The starting design was an antibody Fv modelled against subunit F of an archaeal A-type ATP synthase.

Target sequence: MKIVVVGDRDMINGFQLAGIKDSYEAEDPWKMKEILNEIKYMKDVAIVIISRRMAREIRDYINEWKKEKGIYPIILEIPDKKEVEVEDPMRSLVKRAIGIDILKR

Starting design: VH: QVQLKQSGPGLVQPSQSLSITCTVSGFPLTRRTVHWVRQSPGKGLEWLGLIGIDGYTKYSPAFISRLSISEDNSKSQVFFKMNSLQADDTAIYFCARRGTIIGNFAMYYWGQGTSVTVSS VL: DIVMTQSQKFMSTTVGDRVSITCKASQNVYNFLAWYQQKPGQSPKLLIYSANKRNTGVPDRFTGSGSGTDFTLTISNMQSEDLADYFCQQYYSGGPYTFGGGTKLEIK

Co-folded model of the target and the binder:
């Protein structure tokens, strides 16, 4: 089972350092949507991690994805550097729990 | 295996519209972005716009008021239309498509070009 | 718009030489840079993507290098079939995807 990341350069660099091989850079929402369409047909994807800032711009696409694909894969939206920095303990906890367990496996 | 074939007129009168059809073979159109680019001696290569996987379009600001890109996926065709042509729109017009490498938006496949001359 | 500058419009060379064509971006485009070859009467052909990766079928004598704002296409052991126009293009922005002005290689 794979983890896939789609986000800006800083986000990608962070996850690549954590050992995620399937990381793809998108600097804007239309490129993210194009990459997500390609990922939709990848085998064995458990989690797709995307930039929350860009996900807001393609909300209808993500909603249609969830209807088409169901529960699996899980789409996890996280902030990137360009989003206003907000320390959010709940989001930090979710990111740590998901990232740590899956990367260890 | 991927081929882009272009059709359309080569000579256009001033103020008229240009229409070019780009027919894509080898892969379904809905899975890859198609770009339009023109080339002229004075301005070189200019990016005009794109149509994305699910019909999303984006246009260069310089052309947005008179450019329209659309598609018919059942025929694997992309349609380029530009209104109000003037002499400085004389150029070779290309459709171009990205490849299959995830996240790589370089233009891998190019149509043969449509030479368009705008004359009085 | 991100401006792509190829300062050399023309370069004279001979078969067997090593040729370096430069391209400068007006802002950081990271490695989102492509090089195209265009021969007279033909469409552009993708040579290099991601700044340094050769497209399928491109000979090993073509090498892309650089990142950020400064990029170079190097042709080692120049061949007569390599006489063409060469364009850089950034694809970092969400559009417009801007091209360099081109560099034409000529036999001396």
């Amino acid at each position: 089972m794979k983890i896939v990341v789609v986000g800006d350069r800083d986000m990608i660099n962070g996850f690549q350092l954590a050992g995620i091989k399937d990381s793809y850079e998108a600097e804007d929402p239309w490129k993210m949507k194009e990459i997500l369409n390609e990922i939709k047909y990848m085998k064995d994807v458990a989690i797709v991690i995307i930039s929350r800032r860009m996900a807001r711009e393609i909300r209808d696409y993500i909603n249609e994805w969830k209807k088409e694909k169901g529960i699996y894969p899980i789409i996890l939206e996280i902030p990137d550097k360009k989003e206003v920095e907000v320390e959010d303990p709940m989001r930090s906890l979710v990111k740590r729990a998901i990232g740590i367990d899956i990367l260890k496996r | 295996q991927v081929q882009l074939k272009q059709s359309g007129p080569g000579l256009v009168q001033p103020s008229q519209s240009l229409s070019i059809t780009c027919t894509v073979s080898g892969f379904p159109l809905t899975r890859r972005t198609v770009h339009w680019v023109r080339q002229s001696p004075g301005k070189g290569l200019e990016w005009l716009g794109l149509i994305g996987i699910d019909g999303y379009t984006k246009y260069s600001p310089a052309f947005i008021s008179r450019l329209s890109i659309s598609e018919d996926n059942s025929k694997s065709q992309v349609f380029f239309k530009m209104n109000s042509l003037q002499a400085d729109d004389t150029a070779i017009y290309f459709c171009a498509r990205r490849g299959t490498i995830i996240g790589n938006f370089a233009m891998y496949y190019w149509g043969q070009g449509t030479s368009v001359t705008v004359s009085s | 718009d991100i401006v792509m500058t190829q300062s050399q419009k023309f370069m004279s060379t001979t078969v067997g030489d090593r040729v370096s064509i430069t391209c400068k971006a007006s802002q950081n485009v990271y490695n989102f840079l492509a090089w195209y070859q265009q021969k007279p009467g033909q469409s552009p052909k993708l040579l290099i993507y991601s700044a340094n990766k050769r497209n399928t079928g491109v000979p090993d004598r073509f090498t892309g290098s650089g990142s950020g704002t400064d990029f170079t296409l190097t042709i080692s052991n120049m061949q007569s079939e390599d006489l063409a126009d060469y364009f850089c293009q950034q694809y970092y922005s969400g559009g417009p995807y801007t091209f360099g002005g081109g560099t034409k290689l000529e036999i001396k």

Structures and binding changes alike came from a computational model of the interface, not from measurement. Binder residues carry the prefix H: (heavy chain) or L: (light chain) and are numbered sequentially along each chain; target residues have no prefix.

The Fv sat on a target helix, with H:L50, H:Y56, H:F105 and L:Y97 gathered around W30. H:F105 also lay against K31, E34 and I35, while H:I102 covered Y24, E38 and M42. H:R98 formed salt bridges with E34 and E38, H:D54 paired with K33, H:T33 hydrogen-bonded to E34, and H:I53 rested on E34 and N37.

In the light chain, L:Y97 and the backbone of L:Y91, L:Y92 and L:S93 hydrogen-bonded to K31, and L:G94 made a backbone hydrogen bond with W30. L:Y30, L:F32 and L:Y92 contacted R9, E25 and E27, respectively.

## Mutant 1

Binding under H:D54→E/H:Y56→D was predicted to be roughly preserved. Within CDR-H2, the salt bridge to K33 passed from position 54 to the new H:D56, while H:E54 lay against N37. W30 lost the tyrosine but gained H:K58. These exchanges may have offset the loss of the bonds from H:R98 to E34 and from L:S93 to K31. The starting design was retained.

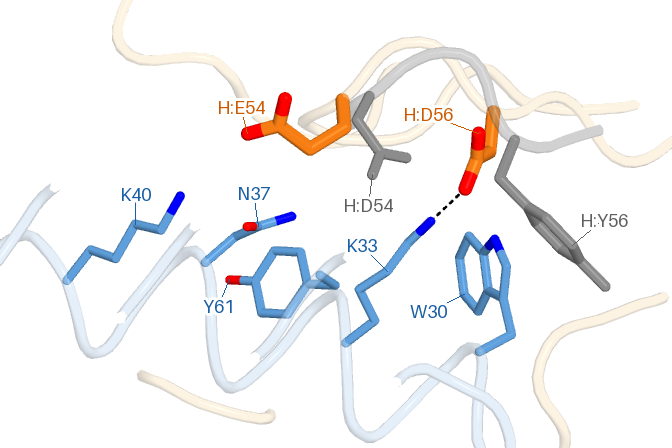
H:D54→E/H:Y56→D with W30, K33, N37, K40 and Y61; close-ups show old side chains in gray, new ones in orange and target residues in blue. Only one of the repeated predictions is pictured each time, with dashes for its possible hydrogen bonds; the text follows the consensus of the predictions, so the two can differ.

## Mutant 2

For H:T33→R/L:G94→Y, the prediction was greatly reduced binding. The threonine in CDR-H1 had bonded to E34, and the glycine in CDR-L3 to W30. The mutant could not be placed reliably, so its contacts were unknown, although either much larger side chain might have crowded the helix.

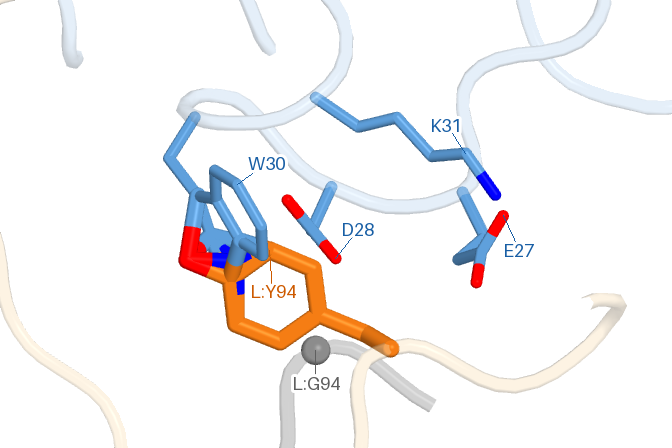
L:G94→Y with target E27, D28, W30 and K31.

## Mutant 3

Relative to the best design so far, L:Y91→G/L:Y97→F made the modelled interaction far weaker. Both CDR-L3 tyrosines had held K31, the first through its backbone. No dependable pose emerged, but phenylalanine lacks the hydroxyl that L:Y97 offered the lysine, and glycine may have loosened the loop.

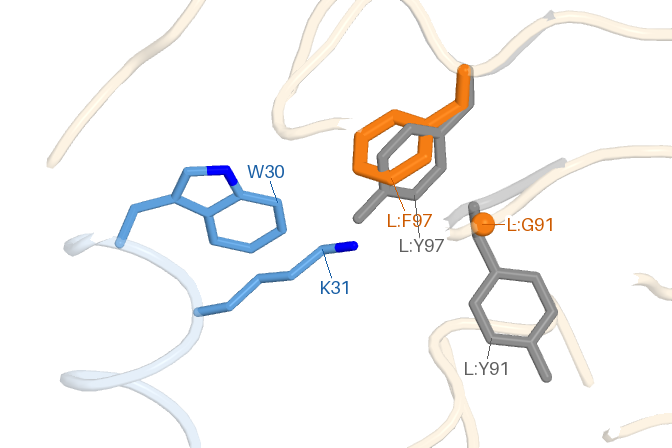
L:Y91→G/L:Y97→F, laid onto the earlier design's pose, with W30 and K31.

## Mutant 4

In the H:G52→K/H:D54→S mutant, computed binding was much weaker than in the best design so far. H:G52 had only grazed E34, whereas H:D54 had paired with K33. The new arrangement was uncertain. Removing an acid and adding a long, positive side chain near a target lysine plausibly replaced attraction with repulsion or crowding.

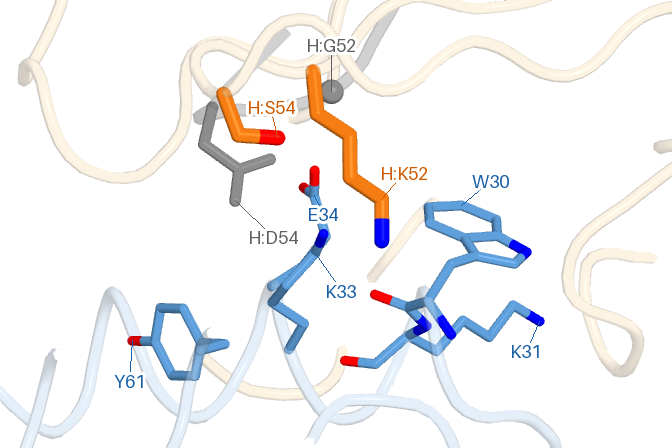
H:G52→K/H:D54→S, superimposed on the earlier pose, with W30, K31, K33, E34 and Y61.

## Mutant 5

When H:R31→F/H:T33→N was tried, binding dropped sharply, per the model. H:R31 had no consistent partner, and H:T33 had hydrogen-bonded to E34. Asparagine may have fitted less well than the compact, branched threonine, or the lost charge may have mattered near an acidic surface. There was no trustworthy pose to distinguish these possibilities.

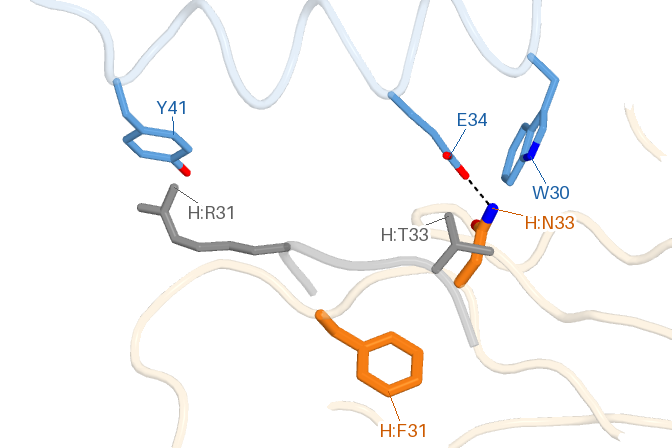
H:R31→F/H:T33→N with target W30, E34 and Y41.

## Mutant 6

In short, H:I53→T/L:G94→A was expected to worsen binding. Threonine offered less nonpolar surface where isoleucine had covered E34 and N37, and alanine restricted a backbone that had bonded to W30. Either could have contributed, but the mutant's contacts remained unresolved.

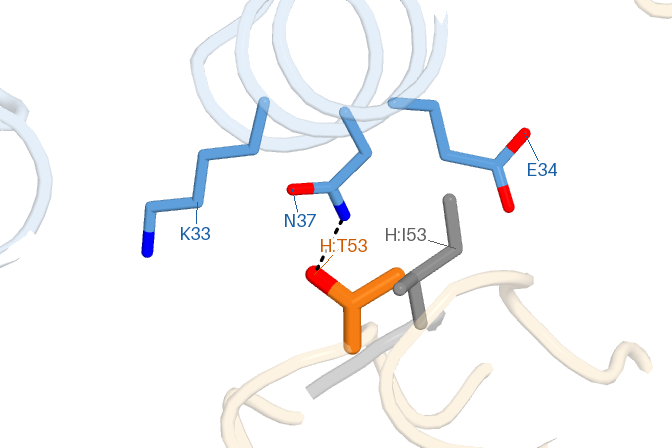
H:I53→T with target K33, E34 and N37.

## Mutant 7

Predicted binding under H:D54→M/L:G94→F was impaired. Methionine could not reproduce the aspartate's salt bridge to K33, and phenylalanine added a ring where glycine had approached W30. With the pose in doubt, lost charge pairing and crowding were only possible explanations.

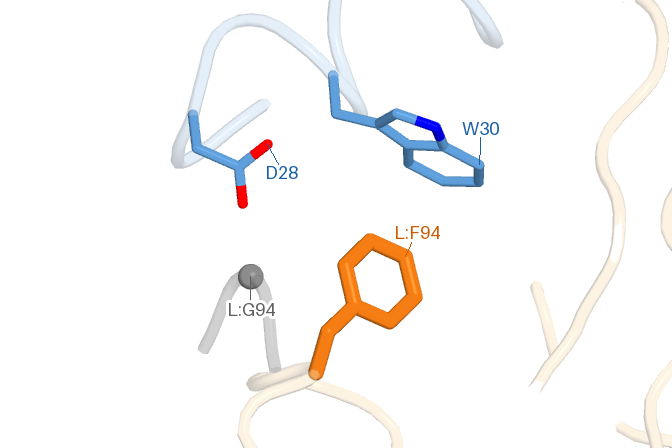
L:G94→F with target D28 and W30.

## Mutant 8

For H:I53→Y/L:G94→S, the prediction was essentially unchanged binding. H:Y53 kept the contact with N37 and exchanged packing against E34 for a backbone hydrogen bond. L:S94 lay against W30 in place of the former backbone bond and hydrogen-bonded to D28, so a small polar residue appeared tolerable there. H:R98 lost its bridge to E34, perhaps cancelling any gain. The starting design remained the best so far.

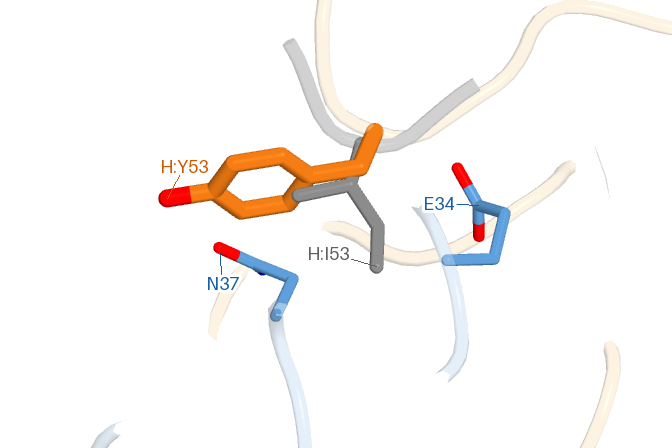
H:I53→Y with target E34 and N37.

## Mutant 9

Relative to the best design so far, H:Y56→I/H:I101→V weakened the computed interaction. H:Y56 had rested on W30, while H:I101 in CDR-H3 had scarcely reached E38. The new contacts could not be assigned. One reading was that isoleucine gave up the aromatic contact without supplying the salt bridge that aspartate had made in mutant 1.

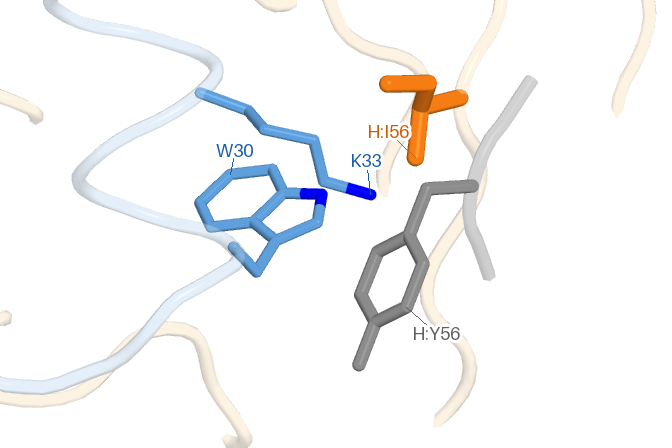
H:Y56→I with target W30 and K33.

## Mutant 10

In the H:G52→A/L:Y92→L mutant, predicted binding was stronger than in the best design so far. H:A52 brushed W30, whereas the glycine had brushed E34. L:L92 kept the backbone hydrogen bond to K31 but gave up the tyrosine's contact with E27. These contacts did not explain the gain, although alanine may have steadied CDR-H2. Both substitutions were carried forward.

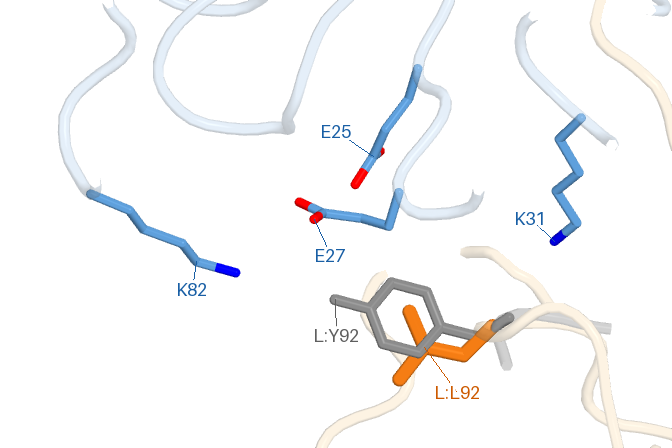
L:Y92→L with target E25, E27, K31 and K82.

## Mutant 11

With H:F105→H/L:Y91→N, binding fell, according to the model. The phenylalanine's broad packing across W30, K31, E34 and I35 gave way to histidine hydrogen bonds with K31 and E34, and L:N91 lost the backbone bond to K31. H:G103 gained a backbone bond to K31, and L:S93 met E27. The new polar bonds, which compete with water, probably did not repay the lost packing, though the light-chain substitution may have shared responsibility.

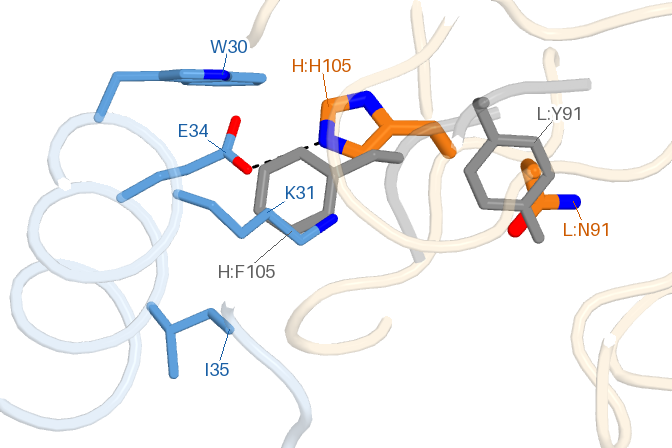
H:F105→H/L:Y91→N with target W30, K31, E34 and I35.

## Mutant 12

In brief, H:Y56→V/L:Y91→D was expected to make binding far worse. It removed one ring from beside W30 and another from a residue whose backbone had held K31, and no convincing pose resulted. A negative charge near the lysine was apparently no adequate replacement. As in mutants 3 and 11, losing L:Y91 may have disturbed CDR-L3.

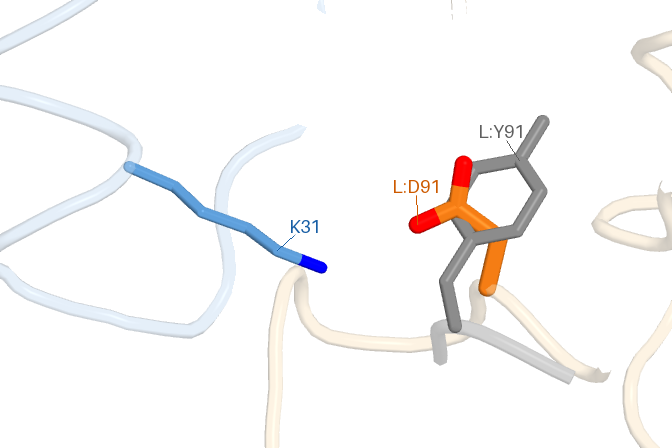
L:Y91→D, laid onto the earlier design's pose, with K31.

## Mutant 13

Compared with the best design so far, H:N104→E/L:K53→N strengthened the modelled interaction. Neither position, in CDR-H3 and CDR-L2 respectively, engaged the target consistently before or after. The only added contact was between L:F32 and R9. Both substitutions made the binder more negative, which might have suited target R9 and K31 at a distance, but direct contacts offered little explanation. Both were carried forward.

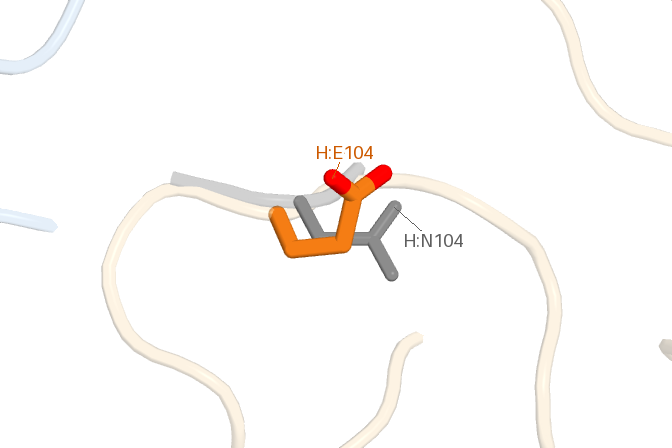
H:N104→E, with no target residue near enough to be drawn.

## Mutant 14

In the H:K58→L/L:N31→D mutant, computed binding was about as strong as in the best design so far. L:D31 in CDR-L1 turned a glancing contact with R9 into a salt bridge, while heavy-chain position 58 went from skimming D28 to skimming W30. H:H35 replaced H:A52 against W30, and L:Y97 gained hydrogen bonds to D28 and W30. The extra bonds brought no clear benefit, possibly because of the cost of shedding water, and neither substitution was kept.

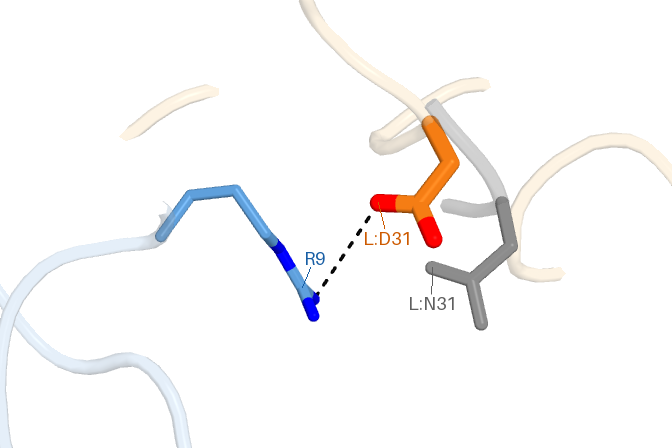
L:N31→D with target R9.

## Mutant 15

When H:R98→V/L:L92→Y was tried, modelled binding declined. Valine in CDR-H3 lost both of the arginine's salt bridges, to E34 and E38. The restored tyrosine met E27 again, whereas leucine had by then only skirted E25 and K31. The Fv shifted, and H:T33 lost its hold on W30 and E34. New contacts from H:F105 to E38, L:Y30 to E27 and L:S93 to D28 did not compensate. The missing bridges were a likely cause, although the mutant also reversed part of mutant 10.

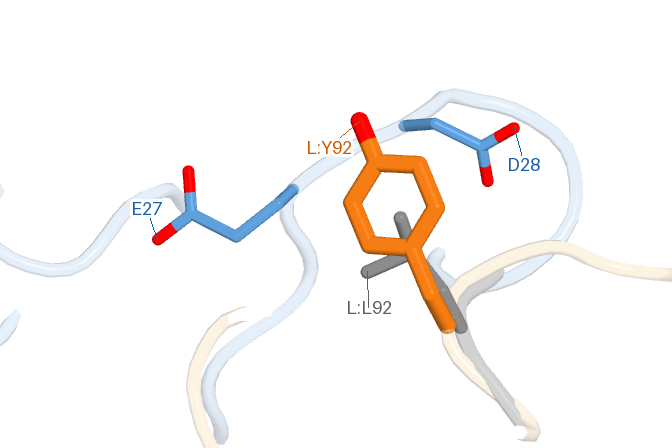
L:L92→Y with E27 and D28, the old binder laid onto the new pose.

## Mutant 16

In short, H:T33→V/L:F32→K was expected to improve binding. Valine, similar in shape to threonine but nonpolar, retained the W30 contact and the backbone bond to E34, and replaced the hydroxyl's bond to E34 with packing. L:F32 had lain against R9 and E25; the lysine formed a salt bridge with E25 but came close to the positive R9. Better packing, the new bridge or both may have outweighed that repulsion. Both substitutions were carried forward.

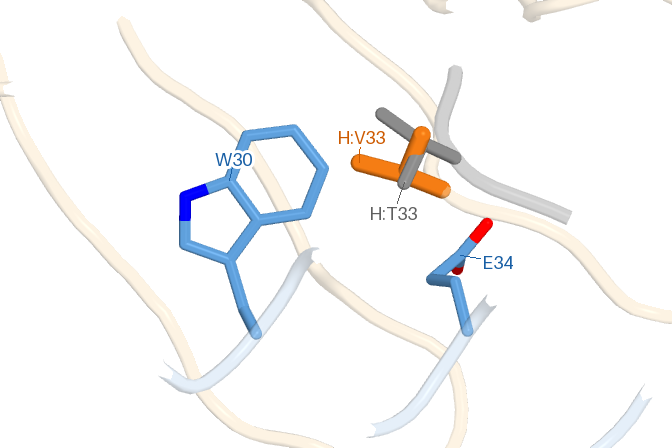
H:T33→V with target W30 and E34.

## Final design

Mutant 16 was the best design overall, with far better predicted binding than the start. It carried H:T33→V/H:G52→A/H:N104→E/L:F32→K/L:K53→N/L:Y92→L.

Final sequence: VH: QVQLKQSGPGLVQPSQSLSITCTVSGFPLTRRVVHWVRQSPGKGLEWLGLIAIDGYTKYSPAFISRLSISEDNSKSQVFFKMNSLQADDTAIYFCARRGTIIGEFAMYYWGQGTSVTVSS VL: DIVMTQSQKFMSTTVGDRVSITCKASQNVYNKLAWYQQKPGQSPKLLIYSANNRNTGVPDRFTGSGSGTDFTLTISNMQSEDLADYFCQQYLSGGPYTFGGGTKLEIK

Its interface was modelled with confidence and preserved the heavy-chain core, with an additional salt bridge from H:R32 to E38. In CDR-L3, L:S93 lay against E27 and hydrogen-bonded to D28 and K31, while L:G94 made a backbone bond with D28.

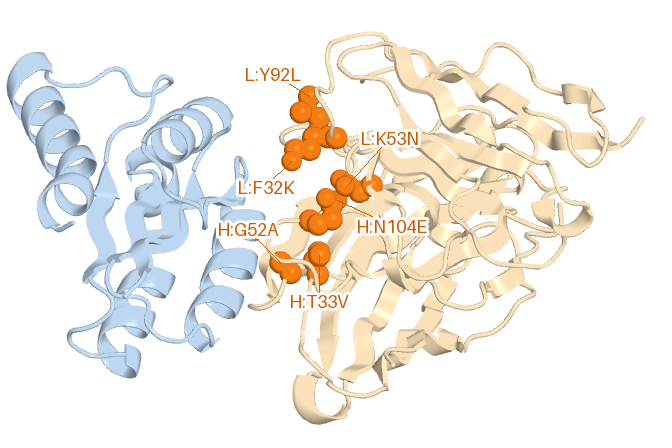
The final complex, with the target in pale blue, the binder in pale orange and side chains that differ from the start as orange spheres.

## What the target wanted from a binder

Because substitutions came in pairs, preferences at single positions remained inferences. The predictions favored a nonpolar surface around W30, built from H:V33, H:L50 and the rings of H:Y56 and H:F105, with H:I53 and H:I102 extending coverage along the helix. Around it they favored complementary charges: H:R98 at E34 and E38, H:R32 at E38, a CDR-H2 acid at K33, and L:K32 at E25. Small residues suited H:A52, L:S93 and L:G94, the last two supplying hydrogen bonds around D28.

The predictions disfavored mutants that removed H:R98, replaced H:F105 with a polar ring, left K33 without an acidic partner, or exchanged H:Y56 for a branched aliphatic residue. They also argued against bulky side chains in place of H:V33, H:A52 or L:G94, and against losing the ring of L:Y91, which may have supported the loop facing K31.